Student: The target is Dps, a DNA-binding ferritin-like protein.

Target sequence: MATFVEFISQLHSAKQQSIVWHHQTTCFEVHKTLNNFYDEILGLIDGLVESTSGVYGRPQGYSVQTLKDYVDVQTTYNYFVDLYNYIQTQRAGVYQDTWIQNQIDEVAQLVAETTYLLTLD

Starting nanobody, numbered sequentially: EVQLVESGGGLVQPGGSLRLSCAASDYLFNLARVGWYRQAPGKGREFVAAIVLYDFTEYADSVKGRFTISRDNSKNTVYLQMNSLRAEDTAVYYCAAKRPEDISRRYWGQGTQVTVSS

The predicted pose of the binder on its target:
């Protein structure tokens, strides 16, 4: 199970990965979908960290994964499907306060919507 | 690879209902997207409804509130419940699907005719 800081670090990694792919893709639909994702996920990360820090203290030990260059829409789609599964399997190791888990639901919803938008043509 | 078979089309009066079925050769939870499209004579195919991973649904504005898409994984079938049918709903309805392994490719069924006429 992920610790809170590991969980947040994964979301930061997804944000940065989305920005890089947004700049590199030649597909306008992917370009716009990724733009929406990294704009929205930033606010959700901020809300999670700030609200939990008031109760549990400021997290230490953030990390960011190595960023990959854009390949194609299939690779991007697979990334977000894997991210959704990561969130849903790892959230049990994060703080169990219902209002924290509700915020994680918003993250999961955003990721799921992103996978949906990537299947549009 | 993926075969889709539509059924349930027919002739119905305005205000009536029909339920379309789409049986898939692949397990439904192995499909990234299953949707319904329709094509009236002389027009292009237009989107009607879709169900995607995690059971998110989407509807065209013209059918919201009247049509409901659902799936039954045990029967490997996606349904389109069409209520309050109108003459402008007359079209051939096609089921389409995408596999998670290649979301750039869409697989089509043969289509089923829906005719709304008094």
């Amino acid at each position: 199970m992920a610790t809170f800081v590991e969980f947040i670090s994964q979301l930061h990694s997804a944000k940065q990965q989305s920005i890089v792919w947004h700049h590199q893709t030649t597909c306008f639909e992917v370009h716009k979908t990724l733009n929406n994702f990294y704009d929205e996920i930033l606010g959700l990360i901020d809300g999670l960290v700030e609200s939990t820090s008031g109760v549990y203290g400021r997290p230490q030990g953030y990390s960011v994964q190595t960023l990959k260059d854009y390949v194609d829409v299939q690779t991007t789609y697979n990334y977000f499907v894997d991210l959704y599964n990561y969130i849903q399997t790892q959230r049990a190791g994060v703080y169990q306060d219902t209002w924290i888990q509700n915020q994680i639901d918003e993250v999961a919803q955003l990721v799921a919507e992103t996978t949906y938008l990537l299947t549009l043509d | 690879e993926v075969q889709l078979v539509e059924s349930g089309g027919g002739l119905v009066q305005p205000g009536g209902s029909l339920r379309l079925s789409c049986a898939a050769s692949d397990y439904l939870f192995n499909l990234a997207r299953v949707g319904w499209y329709r094509q009236a004579p002389g027009k292009g195919r237009e989107f009607v409804a879709a169900i995607v991973l995690y059971d998110f649904t989407e509807y065209a504005d013209s059918v919201k509130g009247r049509f409901t898409i659902s799936r039954d994984n045990s029967k490997n079938t996606v349904y389109l419940q069409m209520n309050s049918l109108r003459a402008e709903d007359t079209a051939v309805y096609y089921c389409a699907a995408k596999r998670p392994e290649d979301i750039s490719r869409r697989y089509w069924g043969q289509g089923t005719q829906v005719t709304v006429s008094s």

The structures and binding effects here are model predictions, so experiments might show something different.

In the first round, what does Y54G do?

Tutor: It is predicted to boost binding. The binder's Tyr54, in CDR2, rested on the target's Tyr84 and Ala112, whereas glycine only grazes Tyr84. The binder's Glu58 loses a hydrogen bond to Tyr116, but its Leu53 reaches Val81 and its Arg33 settles against Tyr116 and Thr119. Removing the ring may let these neighbours sit closer. We keep Gly54.

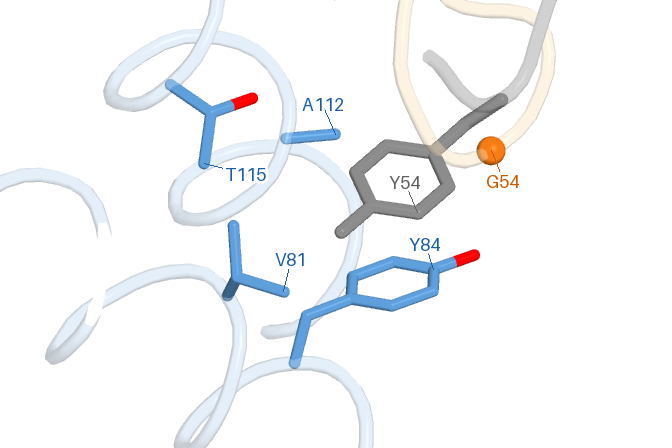
Y54G near the target's Tyr84 and Ala112, with the old side chain gray, the new one orange and target residues blue. Dashes in these pictures mark polar contacts in a single prediction; the text goes by what most predictions agree on, which may be fewer bonds.

Student: What about P100A with I103T, in CDR3?

Tutor: The pair is predicted to diminish binding sharply, leaving no reliable docked structure. Both original residues made backbone hydrogen bonds to the target's Gln74, and Ile103 also nestled among Val73, Gln74, Tyr77 and Thr119. Smaller, polar threonine may suit that patch poorly, though either substitution could be responsible.

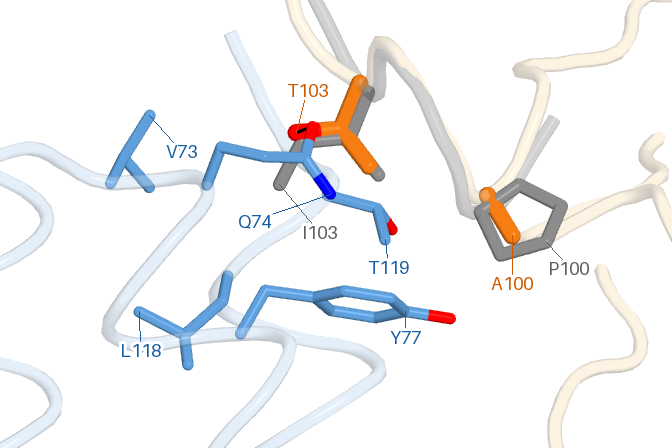
P100A and I103T beside the target's Val73, Gln74 and Tyr77.

Student: And S104R, further along that loop?

Tutor: The nanobody is less likely to bind, by the model. Ser104 had no lasting contact. Arginine reaches the target's Val73, but the binder's Phe56 loses Ala112, so the long side chain may shift the fit elsewhere.

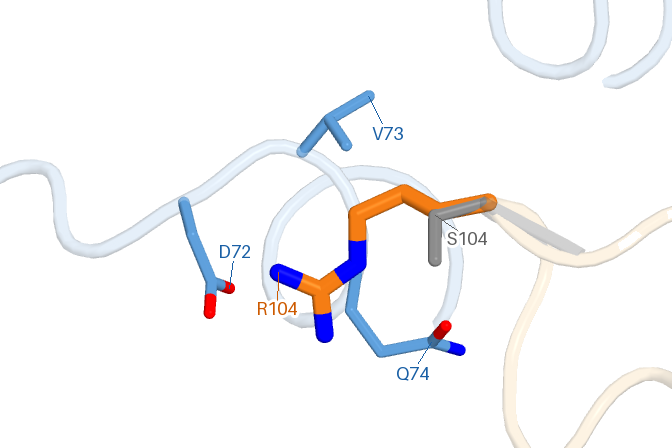
S104R near the target's Asp72, Val73 and Gln74.

Student: How does P100W with D102E fare?

Tutor: It is predicted to diminish binding greatly, and no convincing complex emerges. Pro100 had its backbone bond to the target's Gln74, which Asp102 only brushed. Bulky tryptophan or longer glutamate might disturb the loop, but their effects cannot be separated.

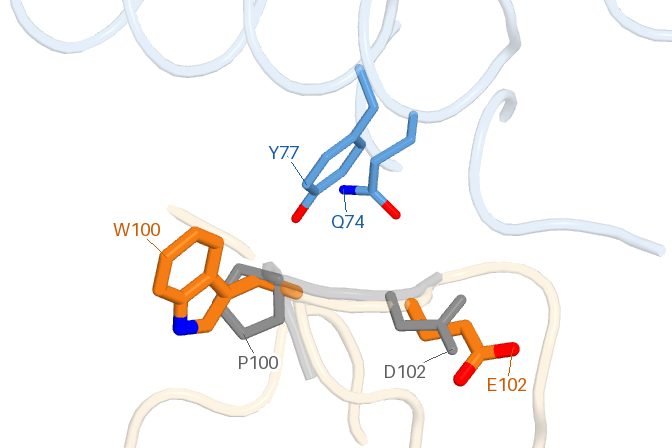
P100W and D102E by the target's Gln74 and Tyr77.

Student: What happens with R33I, in CDR1?

Tutor: Predicted binding is about unchanged. Isoleucine lies against the target's Tyr116 and Thr119 as arginine did, without the hydrogen bond to Thr119, and the binder's Phe56 picks up Gln109. That bond seems dispensable, but Arg33 stays in the best design so far.

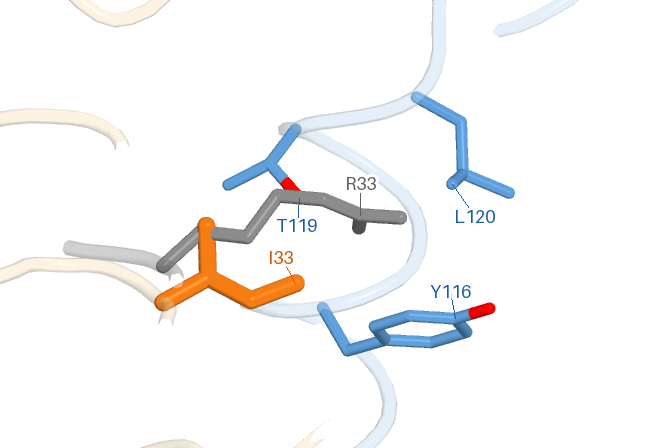
R33I against the target's Tyr116 and Thr119.

Student: And F56M, in CDR2?

Tutor: By the model, this nanobody is far less likely to bind, with no dependable placement on the target. Phe56 covered the target's Ala112, Glu113 and Tyr116. Methionine is also hydrophobic, so the ring's flat, rigid shape probably matters.

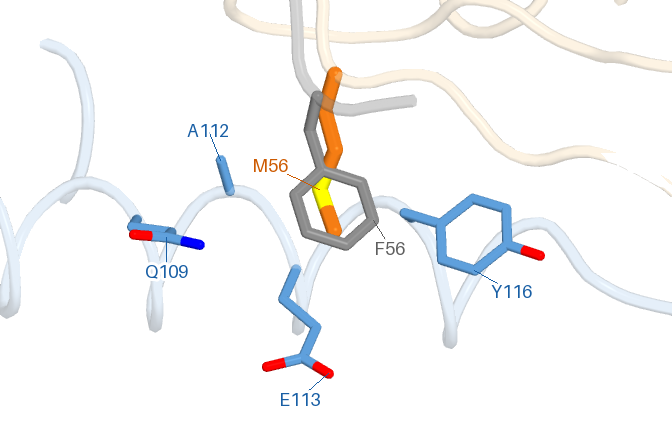
F56M near the target's Ala112, Glu113 and Tyr116.

Student: Suppose F56M comes with I103V?

Tutor: That is also predicted to diminish binding severely, again without a credible complex. Valine shortens the side chain that met the target's Val73 and Tyr77, but F56M alone already causes such a drop, so we learn little about valine.

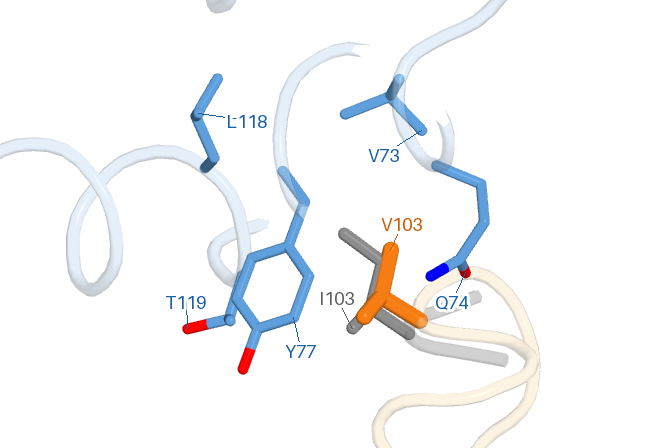
I103V beside the target's Val73, Tyr77 and Thr119.

Student: What does P100R with E101D do?

Tutor: Together they are predicted to boost binding. Arg100 retains the backbone bond to the target's Gln74 and adds contact with Tyr77, whose ring suits arginine's long, flat-ended side chain. Asp101, like the glutamate, only skims Gln74. The binder's Phe56 gains Gln109, while its Ile103 loses packing against Gln74. Arginine is a plausible cause, but is not isolated. Both carry forward.

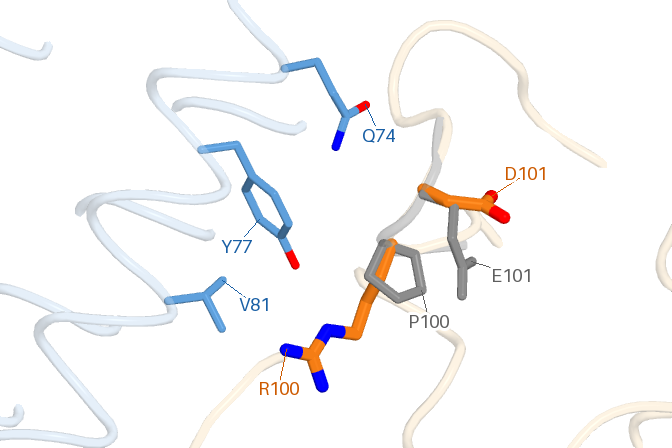
P100R and E101D by the target's Gln74 and Tyr77.

Student: How about V52L, in CDR2?

Tutor: This makes the nanobody much less likely to bind, by the model. Leucine touches the target's Tyr116 just as valine did. The binder's Leu53 gains Thr115 and its Glu58 hydrogen-bonds to Tyr116, while its Phe56 loses Gln109. These contacts do not explain so large a drop.

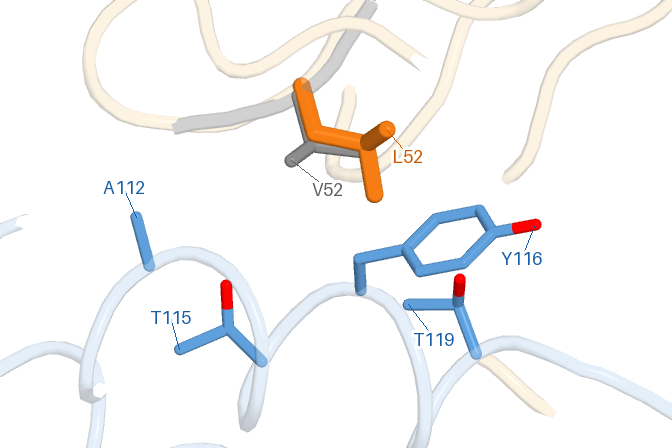
V52L near the target's Ala112, Thr115 and Tyr116.

Student: And V52L together with R33A?

Tutor: This combination is predicted to boost binding. Ala33 gives up the target's Tyr116 and the hydrogen bond to Thr119, though it still touches Thr119. Leu52 spans Glu113 and Tyr116, the binder's Ala50 reaches Tyr116, and its Leu53 reaches Ala112. Its Phe56 trades Glu113 and Tyr116 for Ala108, and its Ala32 leaves Tyr77.

Leucine's effect thus depends on position 33. Arginine and leucine may have crowded each other at Tyr116, although R33A is not tested alone. Both substitutions join the best design so far.

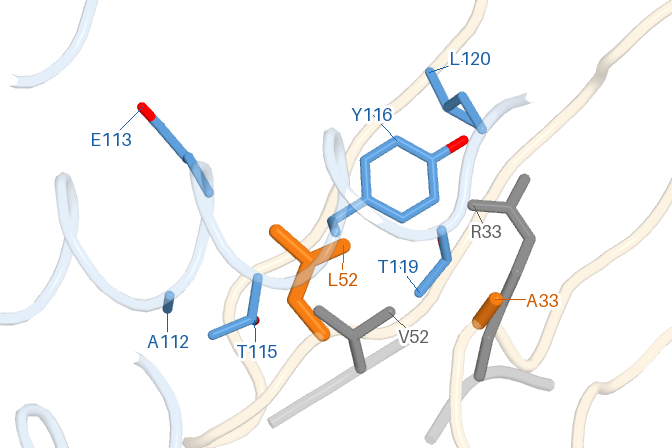
V52L and R33A around the target's Glu113, Tyr116 and Thr119.

Student: What comes of L52Y with E58R?

Tutor: The model makes this design less likely to bind. In CDR2, Arg58 removes a like-charge pairing with the target's Glu113 and hydrogen-bonds to Tyr116. However, Tyr52 loses Glu113, and the binder's Ala33, Ala50 and Leu53 lose Thr119, Tyr116 and Ala112 respectively. Despite new contacts elsewhere, the larger pair may spoil the close fit.

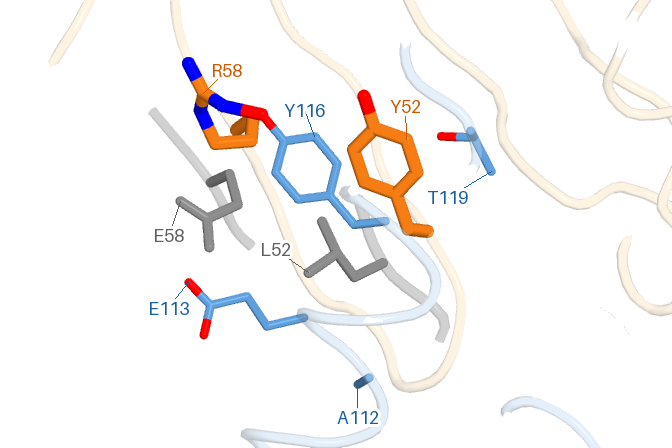
L52Y and E58R near the target's Glu113 and Tyr116.

Student: And A33F with L53V?

Tutor: They are predicted to diminish binding. Phe33 adds contact with the target's Tyr116, while the shorter Val53 exchanges Val81 for Thr115. In CDR3, Arg106 loses its hydrogen bond to the target's Thr119 backbone. Renewed crowding or reduced reach could be the cause.

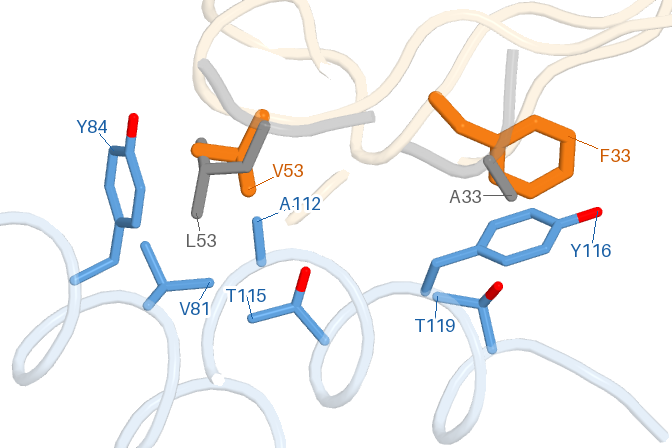
A33F and L53V near the target's Val81, Tyr116 and Thr119.

Student: What about F56S with D102N?

Tutor: Binding becomes far less likely, by the model. Phe56 lay across the target's Ala108, Gln109 and Ala112, where little serine finds no stable contact. Asn102 preserves the backbone bond to Gln74. The missing ring is my main suspect, though the lost charge could contribute.

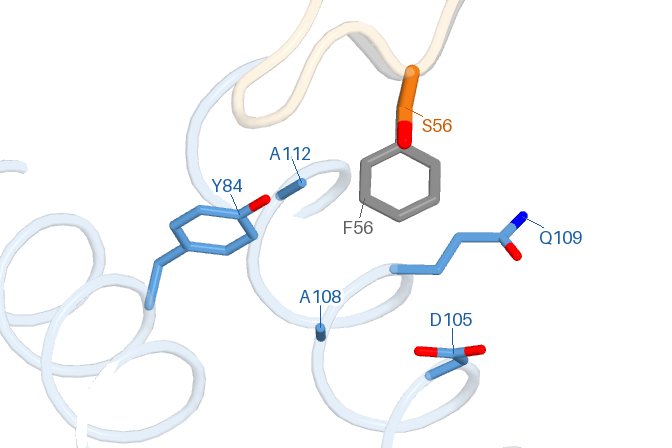
F56S by the target's Ala108, Gln109 and Ala112.

Student: How does A50W, in CDR2, turn out?

Tutor: It is predicted to diminish binding strongly. Ala50 sat against the target's Tyr116, but tryptophan makes no consistent contact. The binder's Ala33, Leu52 and Leu53 also lose Thr119, Glu113 and Ala112 respectively, suggesting there is no room for so large a ring.

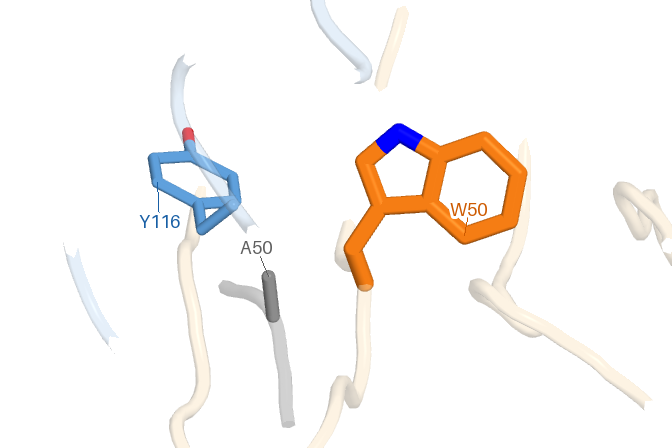
A50W beside the target's Tyr116.

Student: And L52P with F56N?

Tutor: The model finds this version much less likely to bind. Pro52 keeps the target's Tyr116 but loses Glu113, and Asn56 retains only Ala112. Both offer less hydrophobic surface, and proline may also distort CDR2.

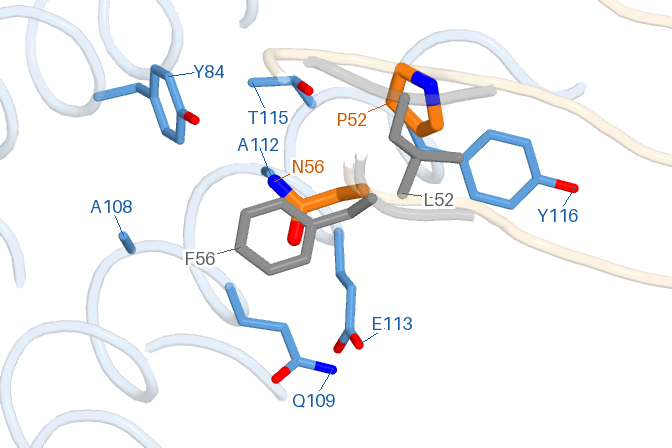
L52P and F56N near the target's Ala112, Glu113 and Tyr116.

Student: What does D101L with I103F do?

Tutor: The pair is predicted to diminish binding substantially. Leu101 only brushes the target's Gln74 and Asn78. Phe103 touches the same residues as isoleucine but loses the backbone hydrogen bond to Gln74. The ring may displace the loop, though removing aspartate could matter too.

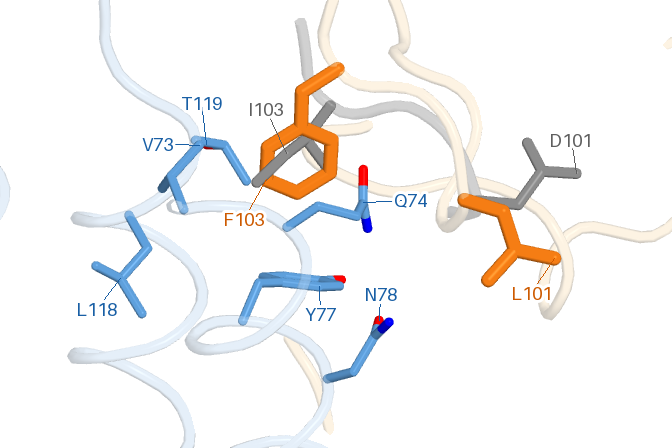
D101L and I103F near the target's Gln74, Tyr77 and Asn78.

Student: Which design is best overall?

Tutor: The one carrying R33A, V52L, Y54G, P100R and E101D. By the model, it is far more likely to bind than the starting nanobody, and its interface is confidently predicted.

Final sequence: EVQLVESGGGLVQPGGSLRLSCAASDYLFNLAAVGWYRQAPGKGREFVAAILLGDFTEYADSVKGRFTISRDNSKNTVYLQMNSLRAEDTAVYYCAAKRRDDISRRYWGQGTQVTVSS

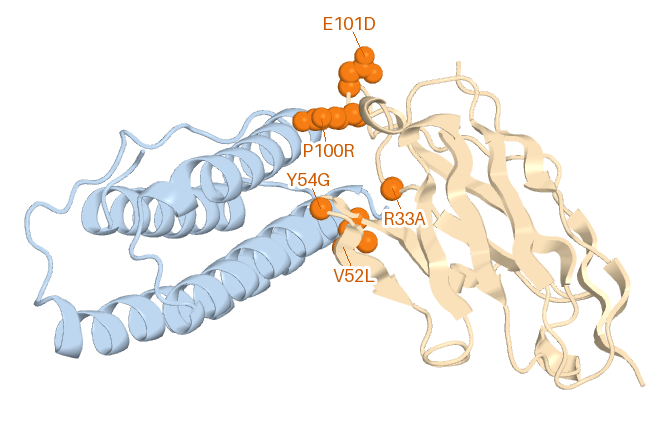
The whole final complex, with the target pale blue, the binder pale orange and side chains that differ from the start as orange spheres.

Student: So what does this target want from a binder?

Tutor: The predictions favor a close, largely hydrophobic fit along its helices. The target's Tyr116 is surrounded by the binder's framework Phe47, Ala50, Leu52 and Glu58, with small side chains preferred at 50 and, when 52 is leucine, at 33. The binder's Leu53 reaches Val81, Tyr84 and Ala112, next to a minimal Gly54, while its aromatic Phe56 covers Ala108, Gln109 and Ala112.

In CDR3, the favored design has branched, hydrophobic Ile103 against the target's Val73, Tyr77 and Thr119, and Arg100 against Tyr77. The backbones of binder residues 100, 102 and 103 hydrogen-bond to Gln74. Its positively charged Lys98 and Arg106 bond to the target's Thr119 backbone, and Arg106 forms a salt bridge with Asp121.

The predictions argue against added bulk around the target's Tyr116, arginine at binder position 104, and replacing Phe56 with a flexible or small polar residue. They also favor retaining Ile103, although it is only ever changed alongside another residue.